# A nanobody against a clostridial holo-[acyl-carrier-protein] synthase

The surface covered by this nanobody lay in the C-terminal part of holo-[acyl-carrier-protein] synthase from Clostridia. It took in one face of a helix, the adjoining loops and strands, and the end of the chain. All structures and binding effects described here came from computation, not experiment.

Target sequence: MIKGLGCDVCAISRMQKALEDSRFTDRFFTEYERGYIGARKNAAQTAAGIFAAKEAFVKALGTGFGPLGTRDIGIRHNEKGAPYYETTEKMLSAMAEAGAIRALLSVSHDGDTAMAVCILDDGA

Starting nanobody: QVQLQESGGGLVQAGGSLRLSCAASGSLRSDDVFTWYRQAPGKQREWVATMFKYDRTKYASSVEGRFTLSRDNAKNTVYLQMNSLKPEDTAVYYCNLLRDREPYWGQGTQVTVSS

Folding the sequences together gives this model.
């Protein structure tokens, strides 16, 4: 059963500018994510997708970032480049309180927009 | 493909204790996440407790201090020790395993707490 749904959009051009500020990138992205973004040809597009994915997660929970910080929410990519949540203990704890046991992620982009959708699910 | 089997439910008087077992069909892994849920008739399924990686635990406020998670890797089993049981603990208790981002459910075990 679906326990939460969130989506978010992020302007790639705004992310391009934000990536010039190391204070922003250090505070928002995990060390793994910064390395991944830095290795991509289109770093701004990748970072915008990751940003949107974190926003979508907290929207799906309905809590905002207060209980969870941005670095508490991990985004990884599989062998085919598809993004997924690497669920941390803090994420799983918040999800469990909402009755969810997994978080599903899809990220897409077109033009200057990256979009992410998060579904919280109980697997039943 | 993991199968889970809950056991240990039954009828108990208020103030009593039960230990629920969740037996897995194969070896437990250190990165397995086990969660107990419960569902009373006519109510939504309620989170009870989670055992995270490296045996860290968290409990719902309604059961904290009364319920305790543990595991026995040799028996491929996670336990929920339930003490000081109350009539409002009456429910079907379900074990869930999250492994490799896939959930596995047991069939549930009935716990009935009489006044």
């Amino acid at each position: 059963m679906i326990k939460g749904l969130g989506c978010d959009v992020c302007a790639i051009s705004r992310m391009q500018k934000a990536l010039e500020d190391s204070r922003f990138t250090d505070r928002f992205f995990t060390e793994y994510e910064r390395g991944y973004i830095g290795a991509r040809k289109n770093a701004a597009q990748t970072a915008a997708g990751i940003f949107a994915a974190k926003e979508a997660f907290v929207k799906a929970l309905g809590t905002g970032f207060g209980p969870l910080g941005t670095r508490d929410i991990g985004i990884r990519h599989n062998e085919k480049g598809a993004p997924y949540y690497e669920t941390t203990e803090k994420m799983l704890s918040a999800m469990a309180e909402a009755g969810a046991i997994r978080a599903l992620l899809s990220v897409s982009h077109d033009g200057d927009t990256a979009m992410a959708v998060c579904i919280l699910d109980d697997g039943a | 493909q993991v199968q889970l089997q809950e056991s240990g439910g039954g009828l108990v008087q208020a103030g009593g204790s039960l230990r629920l077992s969740c037996a897995a069909s194969g070896s437990l892994r250190s990165d397995d996440v086990f969660t107990w849920y419960r569902q009373a008739p006519g109510k939504q399924r309620e989170w009870v407790a989670t055992m995270f990686k490296y045996d860290r635990t968290k409990y719902a406020s309604s059961v904290e201090g009364r319920f305790t998670l543990s595991r026995d890797n040799a028996k491929n089993t996670v336990y929920l020790q339930m003490n000081s049981l109350k009539p409002e603990d009456t429910a079907v208790y379900y074990c869930n395993l999250l492994r490799d981002r896939e959930p596995y459910w047991g069939q549930g075990t009935q716990v009935t707490v009489s006044s």

Residues are numbered sequentially along each chain, not by an antibody scheme. In the starting model, the nanobody's CDR2 lay along the target helix around Glu89, Leu92 and Ser93, while CDR3 reached the target's strand residues Tyr84, Ile101 and Arg102. The framework took part too, with binder Trp47 against the helix and binder Arg45 and Trp105 at target Asp122.

Each round tested one mutation in the nanobody against the baseline, meaning the best design so far.

## CDR2 and CDR3 against the helix and strands

Round 1 tried R101A in CDR3, and it ranked worse than the starting design. Binder Arg101 had rested against target Tyr84, where its long side chain offered a broad surface to the aromatic ring. Alanine's methyl group probably could not reach that far, although the variant's pose was too uncertain to show it.

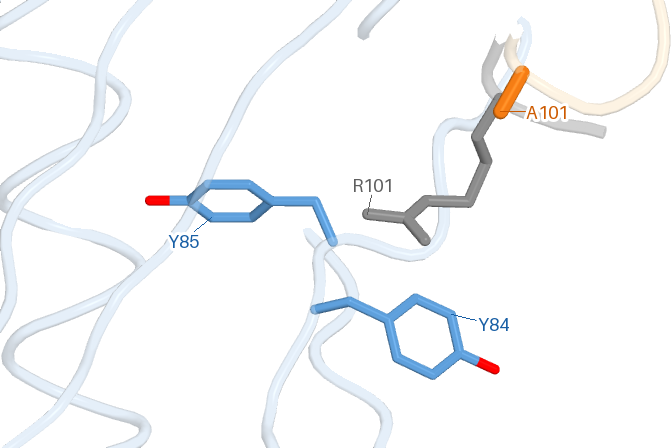
The R101A mutation near target Tyr84 and Tyr85, with the old side chain in gray, the new one in orange and target residues in blue. Dashes in these pictures mark polar contacts in a single prediction; a bond that most other predictions lack is treated as absent in the text.

F52R, the CDR2 mutation of round 2, ranked far worse. The binder's Phe52 ring had lain across Glu89, Leu92 and Ser93 of the target helix. Arginine might in principle pair with the glutamate, but no reliable placement of the nanobody emerged. The likely cost was the loss of a flat, nonpolar surface next to target Leu92.

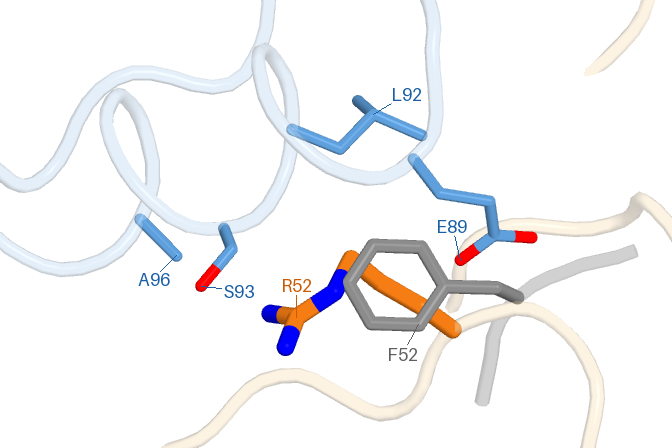
The F52R mutation with target Glu89, Leu92, Ser93 and Ala96.

In round 3, R101Q ranked below the baseline. Glutamine keeps more of arginine's length than alanine does, but it lacks the charged guanidinium group that can stack on a ring such as target Tyr84. The complex was again poorly defined, so that explanation remained an inference.

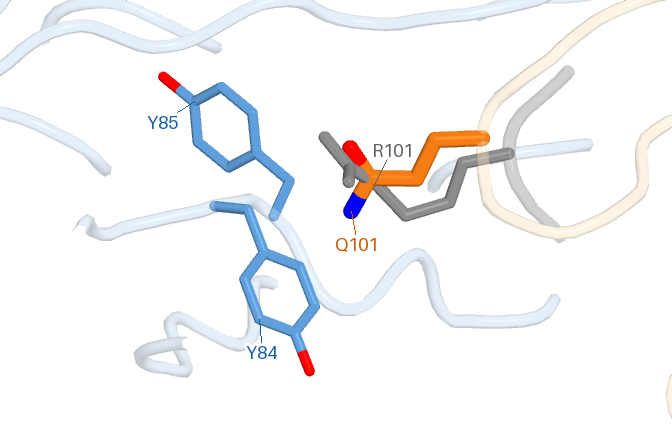
The R101Q mutation beside target Tyr84 and Tyr85.

Round 4 made the CDR3 mutation P103D, which ranked much worse. Binder Pro103 had nestled against target Ile101, Arg102 and Gly123. Aspartate removed a nonpolar ring and loosened the backbone, either of which could have mattered. The variant had no dependable pose, and so gave no evidence of a salt bridge to the nearby target arginine.

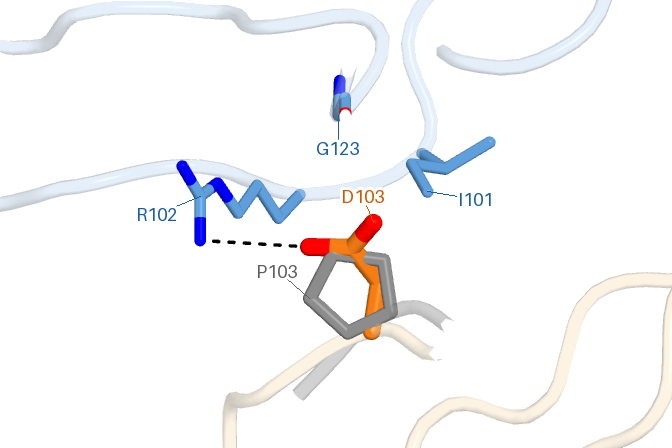
The P103D mutation with target Ile101, Arg102 and Gly123.

With F52M in round 5, the design ranked far below the baseline, and its position on the target was uncertain. Methionine is hydrophobic and similar in bulk to phenylalanine, but it is flexible and has no flat face. This suggested that the target's Glu89, Leu92 and Ser93 patch suited the shape of the ring as well as its nonpolar character.

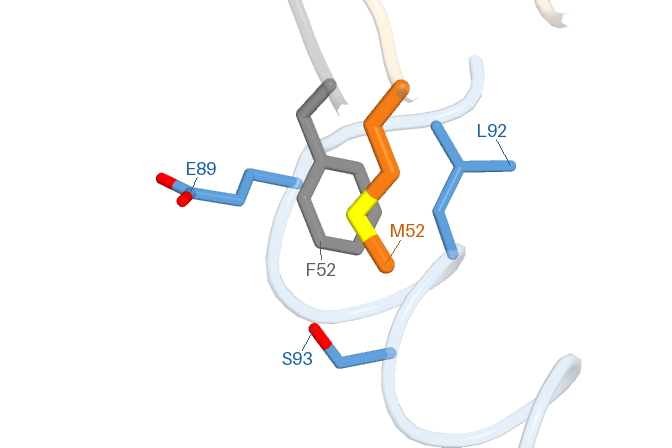
The F52M mutation facing target Glu89, Leu92 and Ser93.

## Around target Ile101 and the neighbouring surface

Round 6 introduced N96V at the base of CDR3. It ranked better and became the baseline. Binder Asn96 had touched target Ile101, and valine touched the same residue. An isoleucine side chain cannot hydrogen-bond to an amide, so the gain plausibly came from giving it a nonpolar neighbour of about the same size.

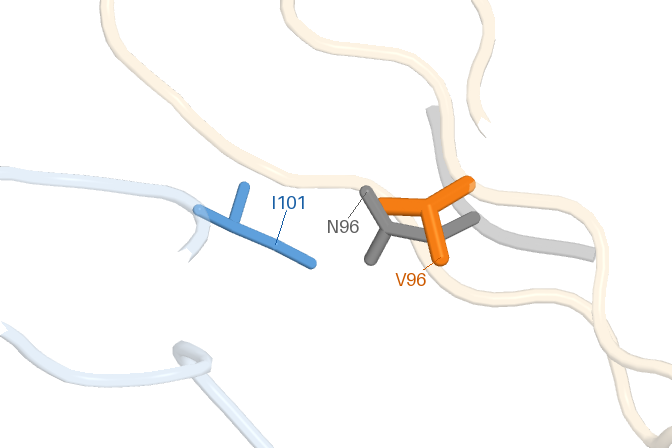
The N96V mutation next to target Ile101.

F52N followed in round 7 and ranked far worse than the new baseline. Asparagine is smaller and more polar than phenylalanine, and it would be expected to cover less of target Glu89, Leu92 and Ser93. Its contacts could not be assigned with confidence. Charged, hydrophobic and neutral polar replacements had now all fallen well short of the ring.

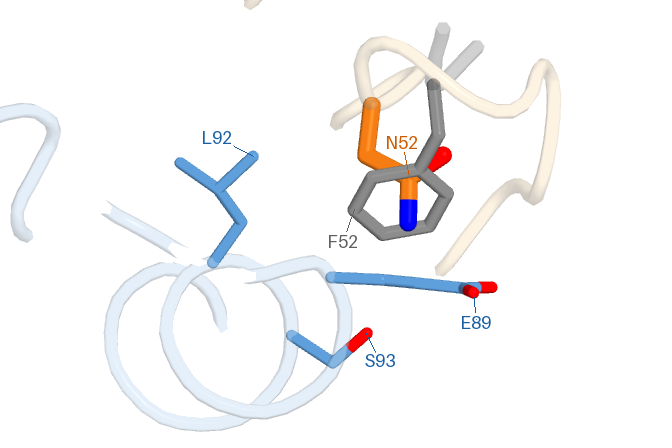
The F52N mutation with target Glu89, Leu92 and Ser93.

The mutation in round 8 was R101S, and the design ranked worse. Binder Ser101 no longer met target Tyr84 and only grazed target Arg102. That supported the reading of the alanine and glutamine variants: arginine's reach and flat end group seemed to suit the tyrosine better than any of the shorter side chains did.

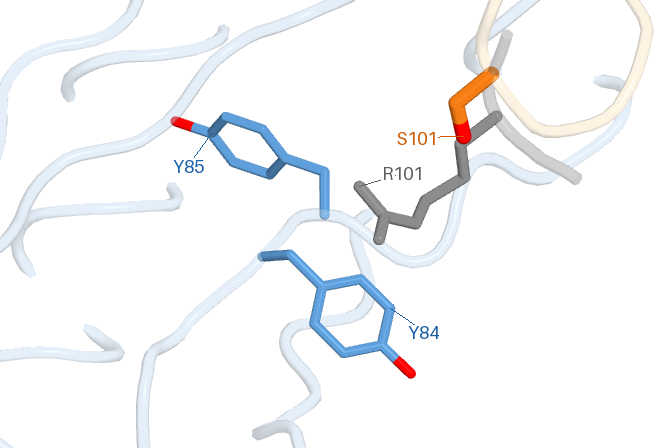
The R101S mutation near target Tyr84 and Tyr85.

Round 9 tested P103L, which also ranked worse. Leucine kept proline's contacts with target Ile101 and Arg102 but lost the one with Gly123. Next door, binder Glu102 lost its salt bridge to target Arg102. A nonpolar side chain thus appeared to fill only part of the role, and proline may also have held the loop so that the glutamate met its partner.

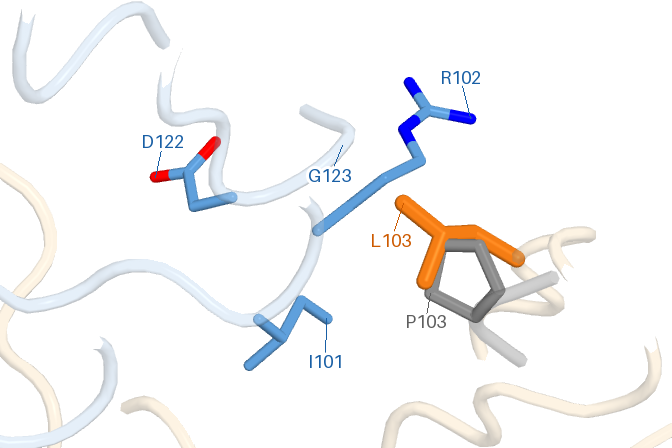
The P103L mutation among target Ile101, Arg102, Asp122 and Gly123.

In round 10, V96P ranked far better and replaced the valine design as the baseline. Binder Pro96 sat against target Ile101 just as valine had, so the visible differences lay elsewhere. Binder Tyr37 gained a hydrogen bond to the backbone of target Ala96, while binder Lys58 lost one to target Ser93. Binder Arg45 also came close to the like-charged target Lys3.

These mixed changes did not by themselves explain so large a gain. Proline may have kept the nonpolar contact while restraining the base of CDR3 in a way that seated the framework better.

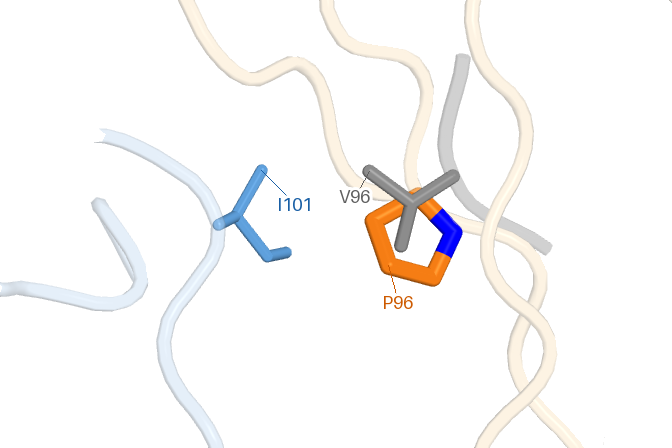
The V96P mutation beside target Ile101.

## The CDR2 turn and the start of CDR3

Y54G, in round 11, ranked about level with the baseline and was not kept. Neither binder Tyr54 nor the glycine replacing it made a consistent contact with the target. Removing this CDR2 ring therefore had little predicted effect on binding, in contrast to removing the one two positions earlier.

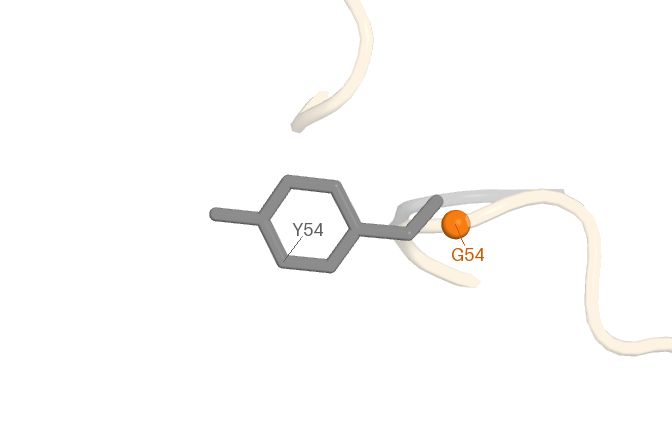
The Y54G mutation, with no target residue close enough to be drawn.

Round 12 brought L98I in CDR3, and it ranked far worse. Binder Leu98 had leaned on target Ile101, and isoleucine did too. Elsewhere, binder Tyr37 gained a contact with target Ala96, and binder Phe52 lost its contact with target Ser93. Isoleucine branches closer to the backbone and may have fitted awkwardly, but such modest shifts did not account for the size of the drop.

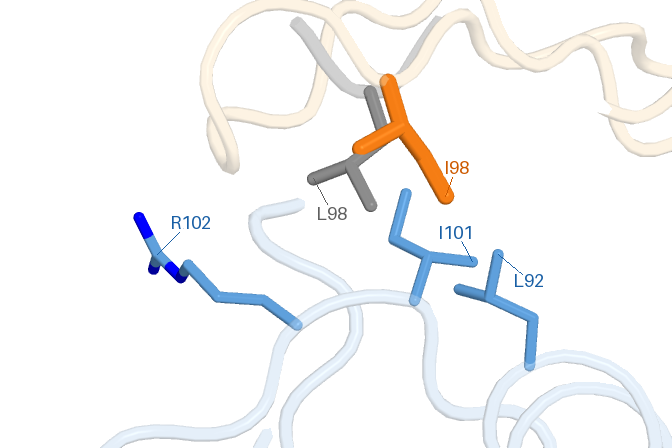
The L98I mutation with target Leu92, Ile101 and Arg102.

At the same position, L98R ranked better in round 13 and was carried forward along with Pro96. Where leucine had met only target Ile101, binder Arg98 also lay against target Thr87 and Leu92. It formed hydrogen bonds to Thr87 and to the backbone of Ile101. Around it, binder Lys58 regained its hydrogen bond to target Ser93 and binder Pro103 came up against target Asp122, while binder Val33 lost touch with target Leu92.

The site appeared to suit a side chain with a slender, unbranched stem and a polar tip. Arginine could cover the hydrophobic residues while also reaching hydrogen-bond acceptors that the side chains of leucine and isoleucine could not use.

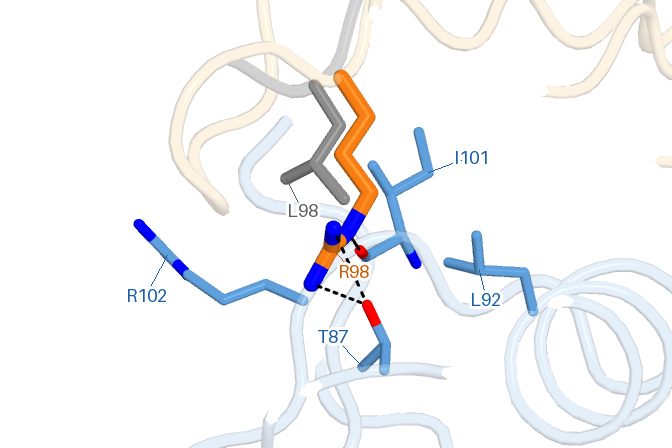
The L98R mutation among target Thr87, Leu92, Ile101 and Arg102.

## CDR3 beside the target's C-terminus

Round 14 tried P103N, which ranked far worse than the Arg98 baseline. Binder Pro103 was by then in contact with target Ile101, Arg102, Asp122 and Gly123. Asparagine has a similar size but is polar and leaves the backbone freer, and the variant could not be placed reliably. Since it is neutral, aspartate's charge was unlikely to have been the only problem in round 4.

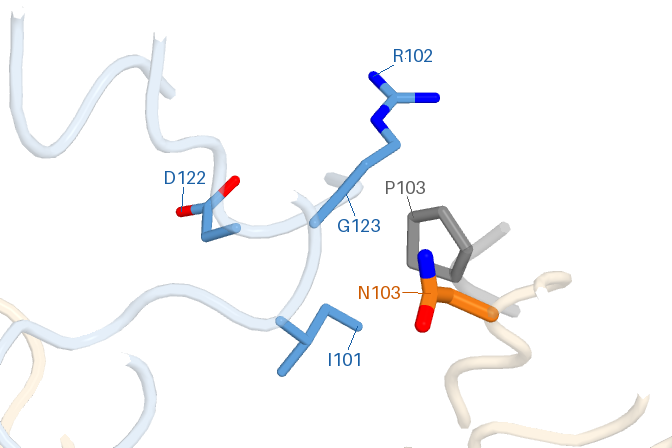
The P103N mutation with target Ile101, Arg102, Asp122 and Gly123.

P103D returned in round 15 and again ranked much worse, this time with Pro96 and Arg98 present. Those mutations did not make up for losing the Pro103 ring, and the binding arrangement remained unclear. A carboxylate there would have had to sit near both the hydrophobic Ile101 and the acidic Asp122 of the target, which may have added to the cost.

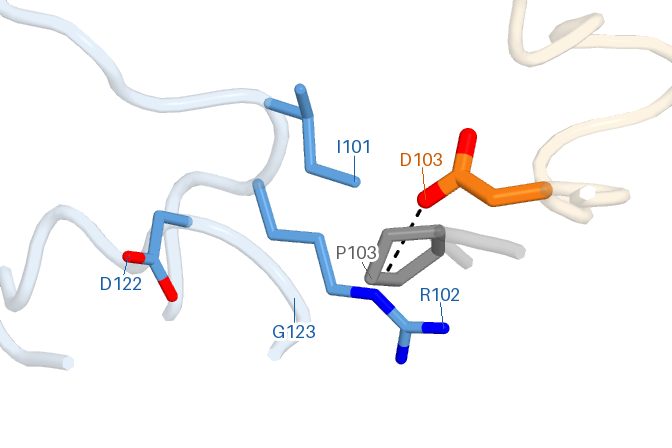
The P103D mutation near target Ile101, Arg102, Asp122 and Gly123.

In round 16, P103Q ranked far below the baseline. Glutamine's longer reach offered no evident substitute for proline's fit between the target's Ile101 strand and its C-terminal residues, and no trustworthy pose was found. Together with the leucine variant, the polar replacements suggested that both the shape and the nonpolar surface of proline mattered.

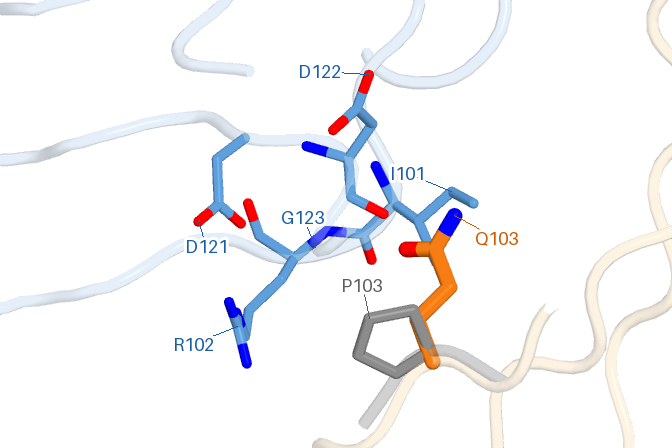
The P103Q variant laid onto the earlier design's pose, with target Ile101, Arg102, Asp121, Asp122 and Gly123.

## What this surface asks of a binder

The best design overall came from round 13 and carried N96P/L98R relative to the start. It ranked far better than the starting nanobody, and its interface was predicted with confidence.

Final nanobody: QVQLQESGGGLVQAGGSLRLSCAASGSLRSDDVFTWYRQAPGKQREWVATMFKYDRTKYASSVEGRFTLSRDNAKNTVYLQMNSLKPEDTAVYYCPLRRDREPYWGQGTQVTVSS

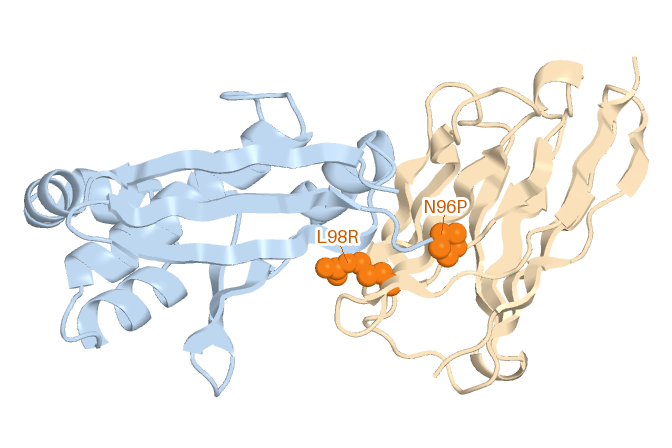
The whole final complex, with the target in pale blue, the nanobody in pale orange and the side chains at positions 96 and 98 as orange spheres.

The predictions favored close, largely nonpolar cover for target Ile101, which was surrounded by binder Tyr37, Pro96, Arg98, Pro103 and Trp105. At binder position 96, valine was preferred to asparagine, and proline was strongly preferred to valine. Position 98 did best with arginine, which combined that cover with hydrogen bonds to target Thr87 and the Ile101 backbone.

They also favored keeping an aromatic ring at binder position 52 against the target helix, arginine at 101 against target Tyr84, and proline at 103 beside the target's C-terminus. Position 54 appeared to contribute little.

Modelled salt bridges joined binder Arg45 to target Asp122, binder Arg56 to target Glu89, binder Lys58 to target Glu97, and binder Glu102 to target Arg102. These binder residues were never mutated, so their individual worth was untested, as was that of Tyr37, Trp47 and Trp105.

The changes the predictions most disfavored were non-aromatic side chains at binder position 52, polar ones at 103 and isoleucine at 98. Shortening Arg101 or replacing Pro103 with leucine carried a smaller but still clear predicted cost.